# Designing an antibody Fv against a STAS domain-containing protein

The binder covers a largely helical surface of its target, a STAS domain-containing protein from Adhaeribacter. Valine, leucine and phenylalanine side chains offer nonpolar packing there, alongside both basic and acidic residues.

Target sequence: MEINTYLKQDHYLISISGDIDSDKLIYLNNNLDKCLEVSTPAILIDCNHLTHVCVAGLRSLLRYQKLFQNQNKVIVLFGLQPKLEAVFFETGLDRFISLASSYNQALNLIRRN

Starting Fv: VH: EVKLLESGPGLVAPSESLSITCTISGFSLEKIDVSWIRQPPGKGLEWLGVIRSKGKTYFNSLFKSRLSITRDNSKSQVFLEMDSLQTDDTAMYYCAKHESRLFIDYWGQGTSVTVSS VL: EIVMTQSPKFMSTSIGDRVNITCKATQNVDFFLTWYQQKPGQSPQALIFLVFLNNTGVPARFTGSGSGTDFTLTINNVKSEDLADYFCLQPSLSSSTFGSGTKLEIK

Predicted structure:
Amino acid sequence: MEINTYLKQDHYLISISGDIDSDKLIYLNNNLDKCLEVSTPAILIDCNHLTHVCVAGLRSLLRYQKLFQNQNKVIVLFGLQPKLEAVFFETGLDRFISLASSYNQALNLIRRN
Amino acid sequence: EVKLLESGPGLVAPSESLSITCTISGFSLEKIDVSWIRQPPGKGLEWLGVIRSKGKTYFNSLFKSRLSITRDNSKSQVFLEMDSLQTDDTAMYYCAKHESRLFIDYWGQGTSVTVSS
Amino acid sequence: EIVMTQSPKFMSTSIGDRVNITCKATQNVDFFLTWYQQKPGQSPQALIFLVFLNNTGVPARFTGSGSGTDFTLTINNVKSEDLADYFCLQPSLSSSTFGSGTKLEIK
């Protein structure tokens, strides 16, 4: 699993590649903790190369979504592969975590609302 | 605004059948799953079953032999049928809408059913 | 078959208190647990989804925690409107199970 981050004017962009397995949770959480420290009103997560997320990883994303919401920050995941997108819809995670099909759609979500 | 309204017979004699209609407004029924739940007087909630948007049904194993759930998308209605009622089937009966397969978010007000001779 | 057991069955508390209601599953259910509130004479309303995500309009003084088999609903700073029955639910694609219920009374 590889995480790259990019600070933009109105959002912090995180690109996640590979599998989020249980042994990668500390690495994931350390990067999400940094997102709590940035001053941007939005956090965008690029999921185009994200291939798998274990149950504990899904729970971690939900925990951080709640923490971001408490800071009045918006979190958007974009580019989820079809299998992972289906997991979000089946579990109801999409009710709590905003999904977009692309980076441009994610930008539209954070700028028009 | 999404609304669910249960309509049932109120009183049913022992050994007879129950039929309850759930009418849904404010959302397209063809896109949602609907669960049925009951609550005997002064007791807890019992999940009875679900009908998926595509028509697949699943039932609580304790009631499976007596239950049928059907839907009519053109009328925005879901139907619960239960056979061979006894006095311990006396309860408030609810229909509830799913936002996702696992996420039940809206409940009807319920309809009271009493099983008594 | 999964059985969900709540504790306590009954609780009497005072306004301003902190209340903990527990829900225990006979099998690991990961983080798939929902809490419902049912006020007297009303249908149930969803409080918390997926262990700790508050439903729209639910005050922050309601919080959820736990995973696997042991879950807790915490009500901070209890108010008179919190007089209700509380139920956990293990949602499932084919067979959902409600907990046994907890009645909360306000002194």

All structures and binding outcomes here are computer predictions, not measurements. Numbering is sequential along each chain; binder residues are labelled VH or VL, and unlabelled residues belong to the target.

At the start, VL supplies most of the nonpolar contact, notably with Leu62 and Phe96, while the third VH binding loop, CDR-H3, meets Glu90, Thr91, Arg95 and Phe96. Each step is compared with the working design, the best one so far.

## Step 1: VL Phe31 to Trp, VL Phe49 to Trp

These swaps are predicted to weaken binding greatly and are dropped. VL Phe31 lies against Val55, Leu58, Arg59 and Leu62, and VL Phe49 against Phe96. The larger indole rings may crowd these sites, but the variant has no reliable pose to confirm it.

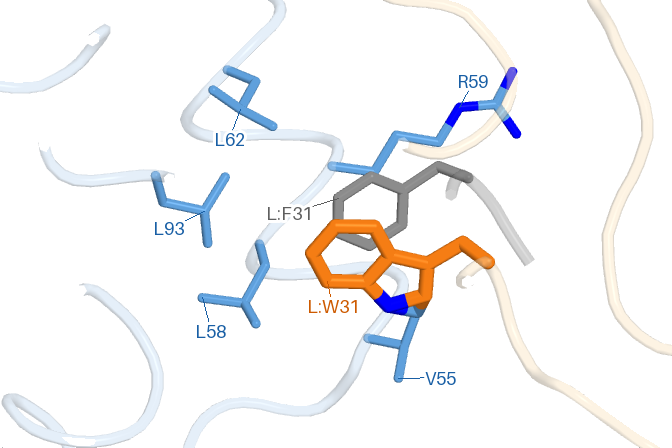
VL Phe31 to Trp, with the old side chain gray, the new one orange and target residues, including Val55, Leu58 and Leu62, blue. These views use one predicted model apiece and draw its polar contacts as dashes; the text goes by what most predictions agree on, which may be fewer bonds.

## Step 2: VH Arg101 to Asn, VL Phe49 to Gly

The pair is expected to reduce affinity sharply, so the starting design stays. No dependable pose emerges. Asparagine cannot reproduce the salt bridge from VH Arg101 to Glu90, and glycine has no side chain to cover Phe96, so either loss could matter.

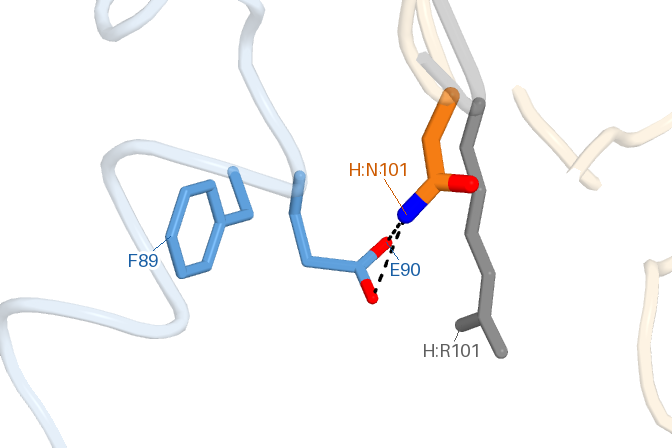
VH Arg101 to Asn beside target Phe89 and Glu90.

## Step 3: VH Ser100 to Lys, VL Leu53 to Asn

This combination is predicted to weaken binding and is set aside. VH Ser100 only grazes the stretch from Phe89 to Gly92, whereas VL Leu53 rests on Lys66 and Phe96. A polar amide may suit that packing site poorly, though the variant's placement is uncertain.

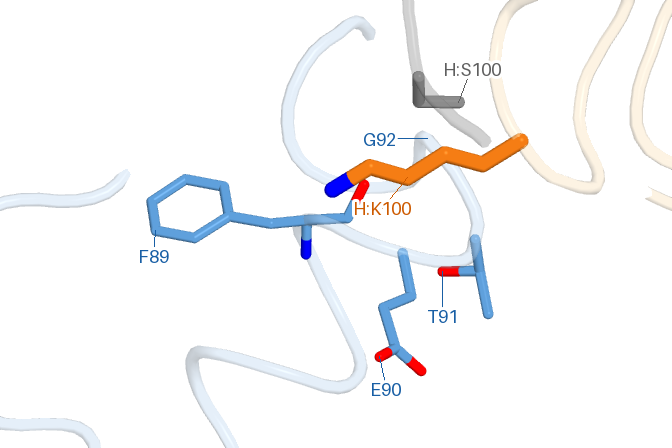
VH Ser100 to Lys, laid onto the earlier pose near target Phe89 through Gly92.

## Step 4: VH Glu99 to His, VL Leu53 to Met

Together these swaps are predicted to strengthen binding greatly, and both enter the working design. VH His99 lies against Arg95, as the glutamate did. VL Met53 retains Lys66 and Phe96 and also reaches Leu62. Elsewhere, VH Asp105 gains a salt bridge to Arg95, and VL Phe31 adds Leu93. Flexible methionine may fit better, or removing a negative charge may help; their effects cannot be separated.

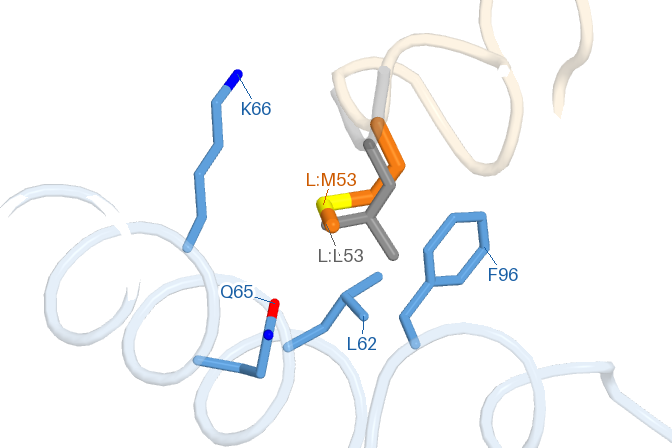
VL Leu53 to Met among target Leu62, Lys66 and Phe96.

## Step 5: VH Ser100 to Tyr, VL Phe31 to Tyr, VL Phe49 to Lys

Expected affinity falls steeply, and the swaps are discarded. The variant cannot be placed with confidence. Plausible costs include bulk at VH 100, a hydroxyl in the leucine-rich site of VL Phe31, and a positive charge where VL Phe49 now touches Arg95 and Phe96.

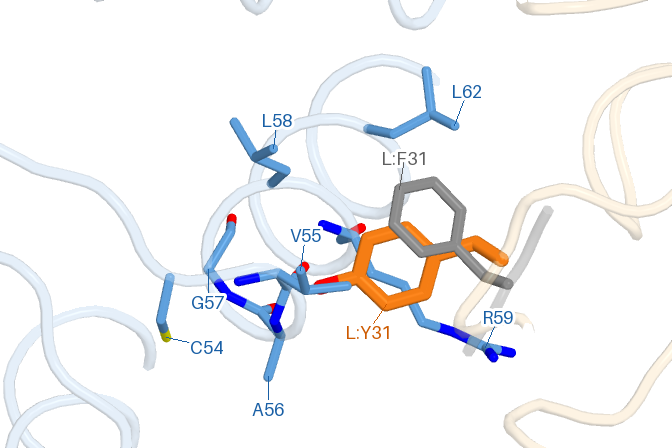
VL Phe31 to Tyr, laid onto the earlier pose near target Val55, Leu58 and Leu62.

## Step 6: VH Asp105 to Val, VL Met53 to Leu

These changes are predicted to weaken binding substantially, and neither is kept. Valine cannot form the salt bridge to Arg95, and branched leucine may sit differently among Leu62, Lys66 and Phe96. Without a trustworthy pose, both explanations remain tentative.

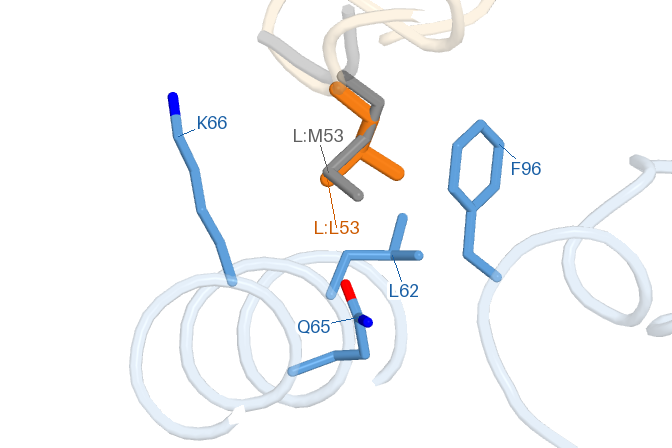
VL Met53 to Leu beside target Leu62, Lys66 and Phe96.

## Step 7: VH Leu102 to Lys, VH Phe103 to Leu

The two swaps are expected to enhance affinity and are carried forward. VH Lys102 still meets Thr91, perhaps through its hydrocarbon stem. VH Leu103 keeps Gly92 and Arg95 but gives up Phe96, and the VH Asp105 salt bridge disappears. These contacts do not explain the gain.

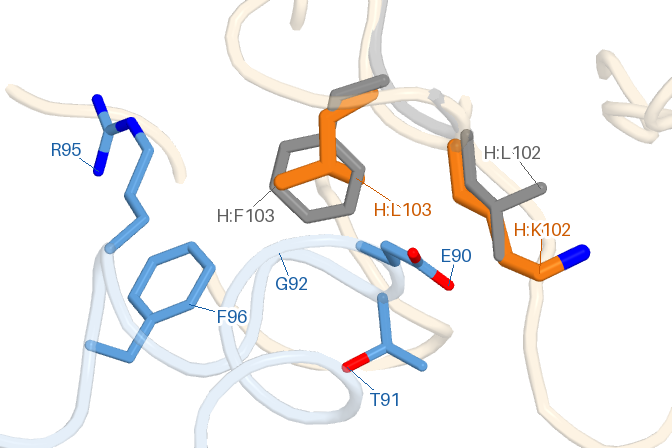
VH Leu102 to Lys and VH Phe103 to Leu near target Thr91, Arg95 and Phe96.

## Step 8: VH Ser100 to Arg, VH Leu103 to Phe

Binding is predicted to weaken, so the working design stands. VH Arg100 trades serine's contact with Glu90 for packing against Phe89 and a salt bridge to Asp94. VH Phe103 regains Phe96, and the VH Asp105 bridge returns. However, VH His99 loses a hydrogen bond it had to Asp94, suggesting that arginine competes for that partner.

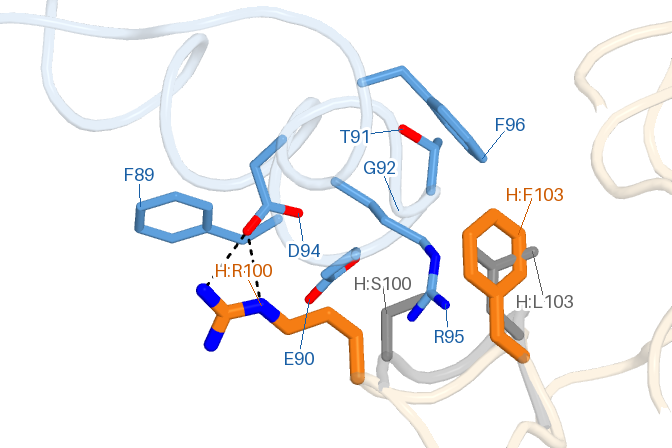
VH Ser100 to Arg and VH Leu103 to Phe with target Phe89, Asp94 and Phe96.

## Step 9: VH Ser100 to Ala, VH Arg101 to Trp, VH Lys102 to Leu

This trio is expected to reduce affinity and is not retained. VH Ala100 keeps Glu90, and VH Leu102 keeps Thr91. VH Trp101 lies against Glu90 and hydrogen-bonds to its backbone, where arginine by now makes only glancing contact. The VH Asp105 bridge also returns. The contacts leave the loss unexplained, although removing positive charge near Glu90 could contribute.

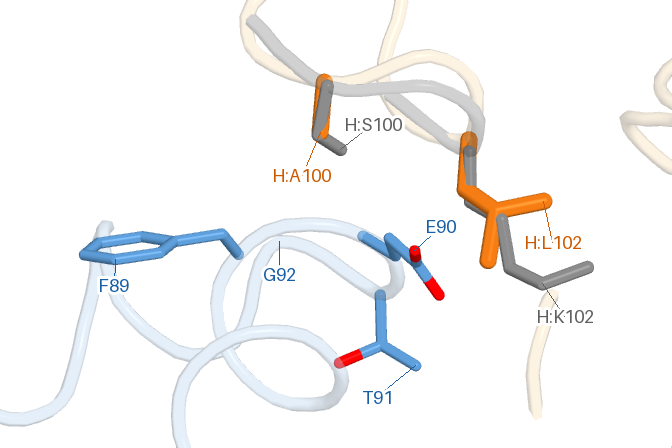
VH Ser100 to Ala and VH Lys102 to Leu beside target Glu90 and Thr91.

## Step 10: VH Ser100 to Gly, VH Arg101 to Lys, VL Val51 to Thr

These swaps are predicted to strengthen binding, and all join the working design. VH Lys101 engages Glu90 through packing, a salt bridge and a hydrogen bond between backbones. VH Gly100 has less contact than serine did, but its flexibility may let the loop settle. VH His99 gains Phe89, and VH Asp105 pairs with Arg95 again. VL Thr51, like valine, merely brushes Arg59.

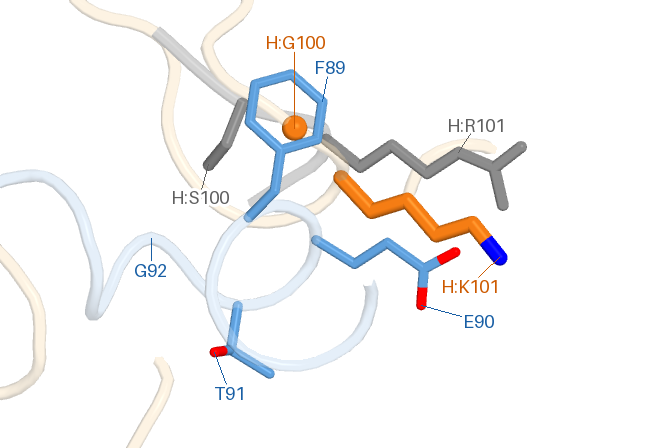
VH Ser100 to Gly and VH Arg101 to Lys near target Phe89 and Glu90.

## Step 11: VL Phe31 to Thr, VL Phe32 to Asn

A large reduction in affinity is expected, and both phenylalanines stay. VL Thr31 retains only Arg59 from the broad patch that the ring covered. VL Asn32 loses Val55 and Thr91, and neighboring contacts from VL Asp30 and VH Lys102 vanish too. Small polar side chains probably leave this nonpolar surface poorly covered.

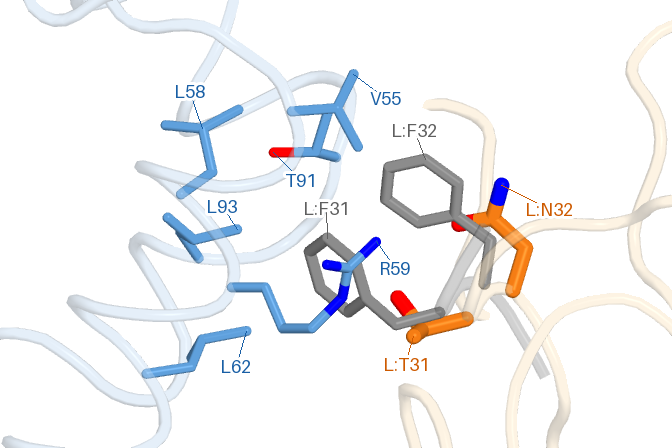
VL Phe31 to Thr and VL Phe32 to Asn with target Val55, Arg59 and Thr91.

## Step 12: VL Phe31 to Lys, VL Leu50 to Ile, VL Phe52 to Trp

The combination is predicted to weaken binding severely and is dropped. The pose shifts: VL Lys31 leaves the nonpolar patch, VL Ile50 moves from Leu62 and Phe96 to Thr91, and VL Trp52 loses Arg63 and the backbone hydrogen bond to Lys66. New contacts around Thr91 apparently fail to compensate, especially as VH Lys101 and VH Lys102 lose their backbone bonds to Glu90.

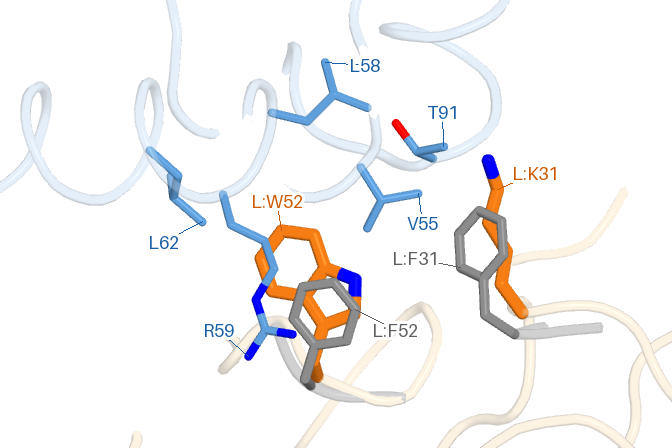
VL Phe52 to Trp and VL Phe31 to Lys near target Arg59, Leu62 and Thr91, with the old binder laid onto the new pose.

## Step 13: VH Gly100 to Met, VH Asp105 to Gly, VL Leu50 to Val

Predicted binding weakens greatly, leaving the working design unchanged. VH Met100 rests on Phe89 and Gly92, and VL Val50 keeps leucine's partners, but VH Gly105 forfeits the Arg95 bridge. VH His99 exchanges Phe89 and Asp94 for a hydrogen bond to Arg95, while VH Lys101 loses its backbone bond. Disturbance of this polar network is a likely cost.

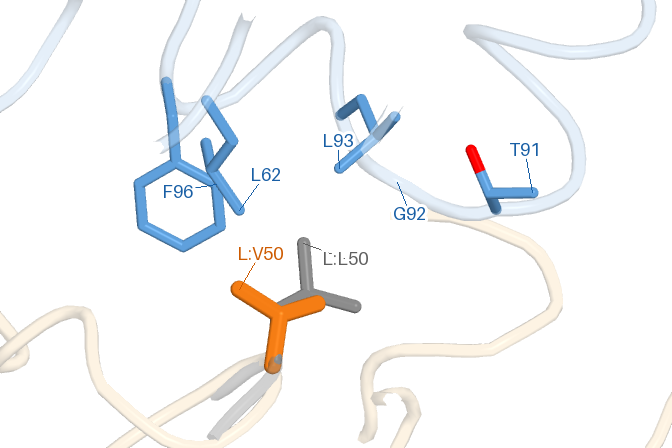
VL Leu50 to Val beside target Leu62 and Phe96.

## Step 14: VH Leu103 to Phe, VL Phe31 to Thr

This pair is expected to reduce affinity greatly and is rejected. VH Phe103 adds Phe96, but VL Asn55 loses a hydrogen bond to Arg95. VL Thr31 again reaches only Arg59, now with a hydrogen bond. The resemblance to step 11 points to lost ring packing, though VH Phe103 also accompanies the decline in step 8.

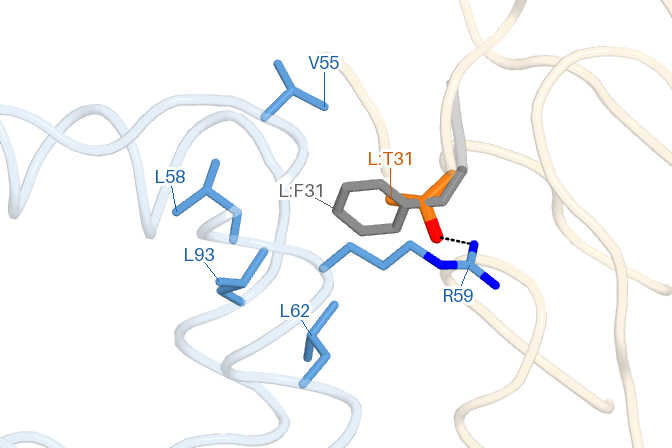
VL Phe31 to Thr among target Val55, Arg59 and Leu93.

## Step 15: VH His99 to Glu, VL Met53 to Leu

Reversing step 4 is predicted to weaken binding sharply, so histidine and methionine remain. VH Glu99 puts a negative charge near Asp94, where histidine made a hydrogen bond, and no longer covers Phe89. VL Leu53 touches the same residues as methionine. Repulsion is therefore the more visible explanation, although packing on Arg95 and Leu93 also changes.

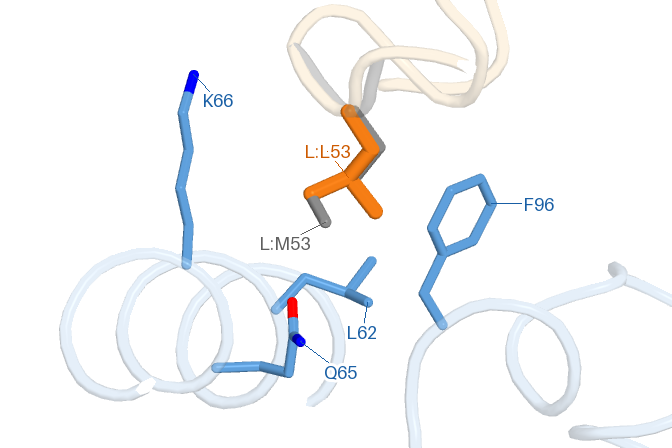
VL Met53 to Leu with target Leu62, Lys66 and Phe96.

## Step 16: VH Ile32 to Tyr, VL Met53 to Ile

These swaps are expected to leave affinity about the same and are not adopted. VH Tyr32 makes a new contact with Phe89, and VL Ile53 preserves methionine's partners. VH Leu103 gains Phe96 as VL Asn55 loses its bond to Arg95, so gains and losses may cancel.

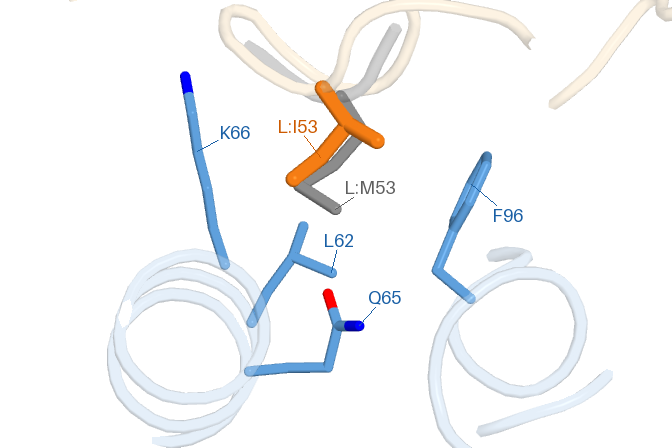
VL Met53 to Ile near target Leu62, Lys66 and Phe96.

## Step 17: VL Phe31 to Asp, VL Leu50 to Phe

The changes are predicted to weaken binding greatly and are discarded. VL Asp31 forms a salt bridge with Arg59 but abandons the nonpolar patch. VL Phe50 gains Arg59 and Leu93 at the expense of Phe96, and backbone hydrogen bonds from VH Lys102 and VL Gly66 disappear. The new charge pair seems insufficient to offset these losses.

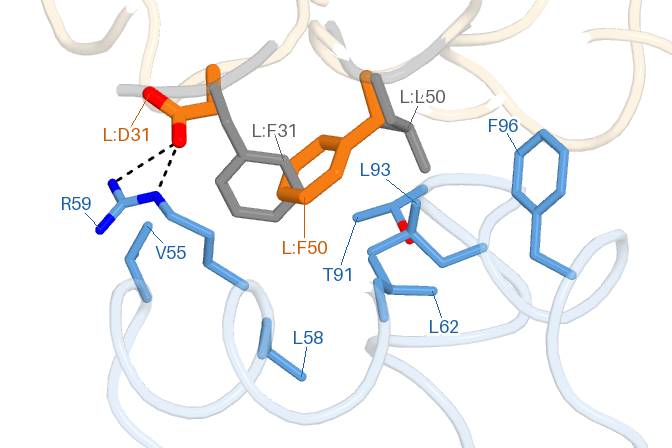
VL Phe31 to Asp and VL Leu50 to Phe among target Arg59, Leu93 and Phe96.

## The resulting design and what the target wants

The best design is that of step 10, predicted to bind far more strongly than the start. It carries VH His99, Gly100, Lys101, Lys102 and Leu103, together with VL Thr51 and Met53.

Final Fv: VH: EVKLLESGPGLVAPSESLSITCTISGFSLEKIDVSWIRQPPGKGLEWLGVIRSKGKTYFNSLFKSRLSITRDNSKSQVFLEMDSLQTDDTAMYYCAKHHGKKLIDYWGQGTSVTVSS VL: EIVMTQSPKFMSTSIGDRVNITCKATQNVDFFLTWYQQKPGQSPQALIFLTFMNNTGVPARFTGSGSGTDFTLTINNVKSEDLADYFCLQPSLSSSTFGSGTKLEIK

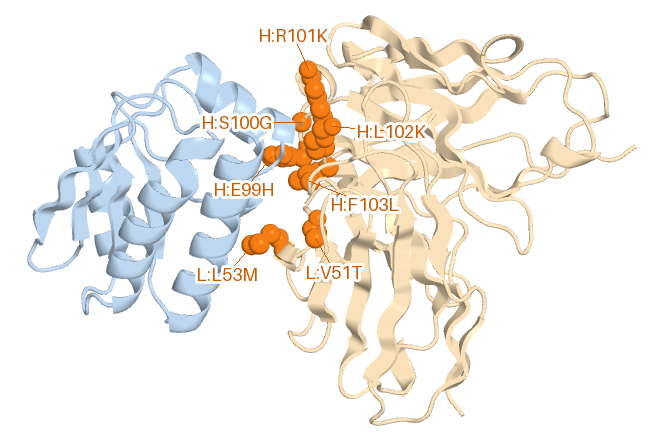
The final complex, with the target pale blue, the binder pale orange and side chains that differ from the start as orange spheres.

Because every step combines swaps, preferences at single positions are inferences. On VL, the predictions favor nonpolar coverage: VL Phe31 on the patch from Val55 to Leu62 and on Leu93, supported by VL Phe32, Phe49, Leu50 and Phe52. At VL 53 they favor methionine, with isoleucine a possible alternative.

On VH, they favor a loop matched to the target's charges: VH His99 beside Asp94, a small VH Gly100, lysines at VH 101 and 102 along Glu90, and VH Leu103 and VH Asp105 at Arg95. They disfavor polar or larger replacements for VL Phe31, bulk at VH 100 and an acid facing Asp94. Extra contacts alone do not ensure stronger predicted binding, particularly when existing hydrogen bonds are displaced.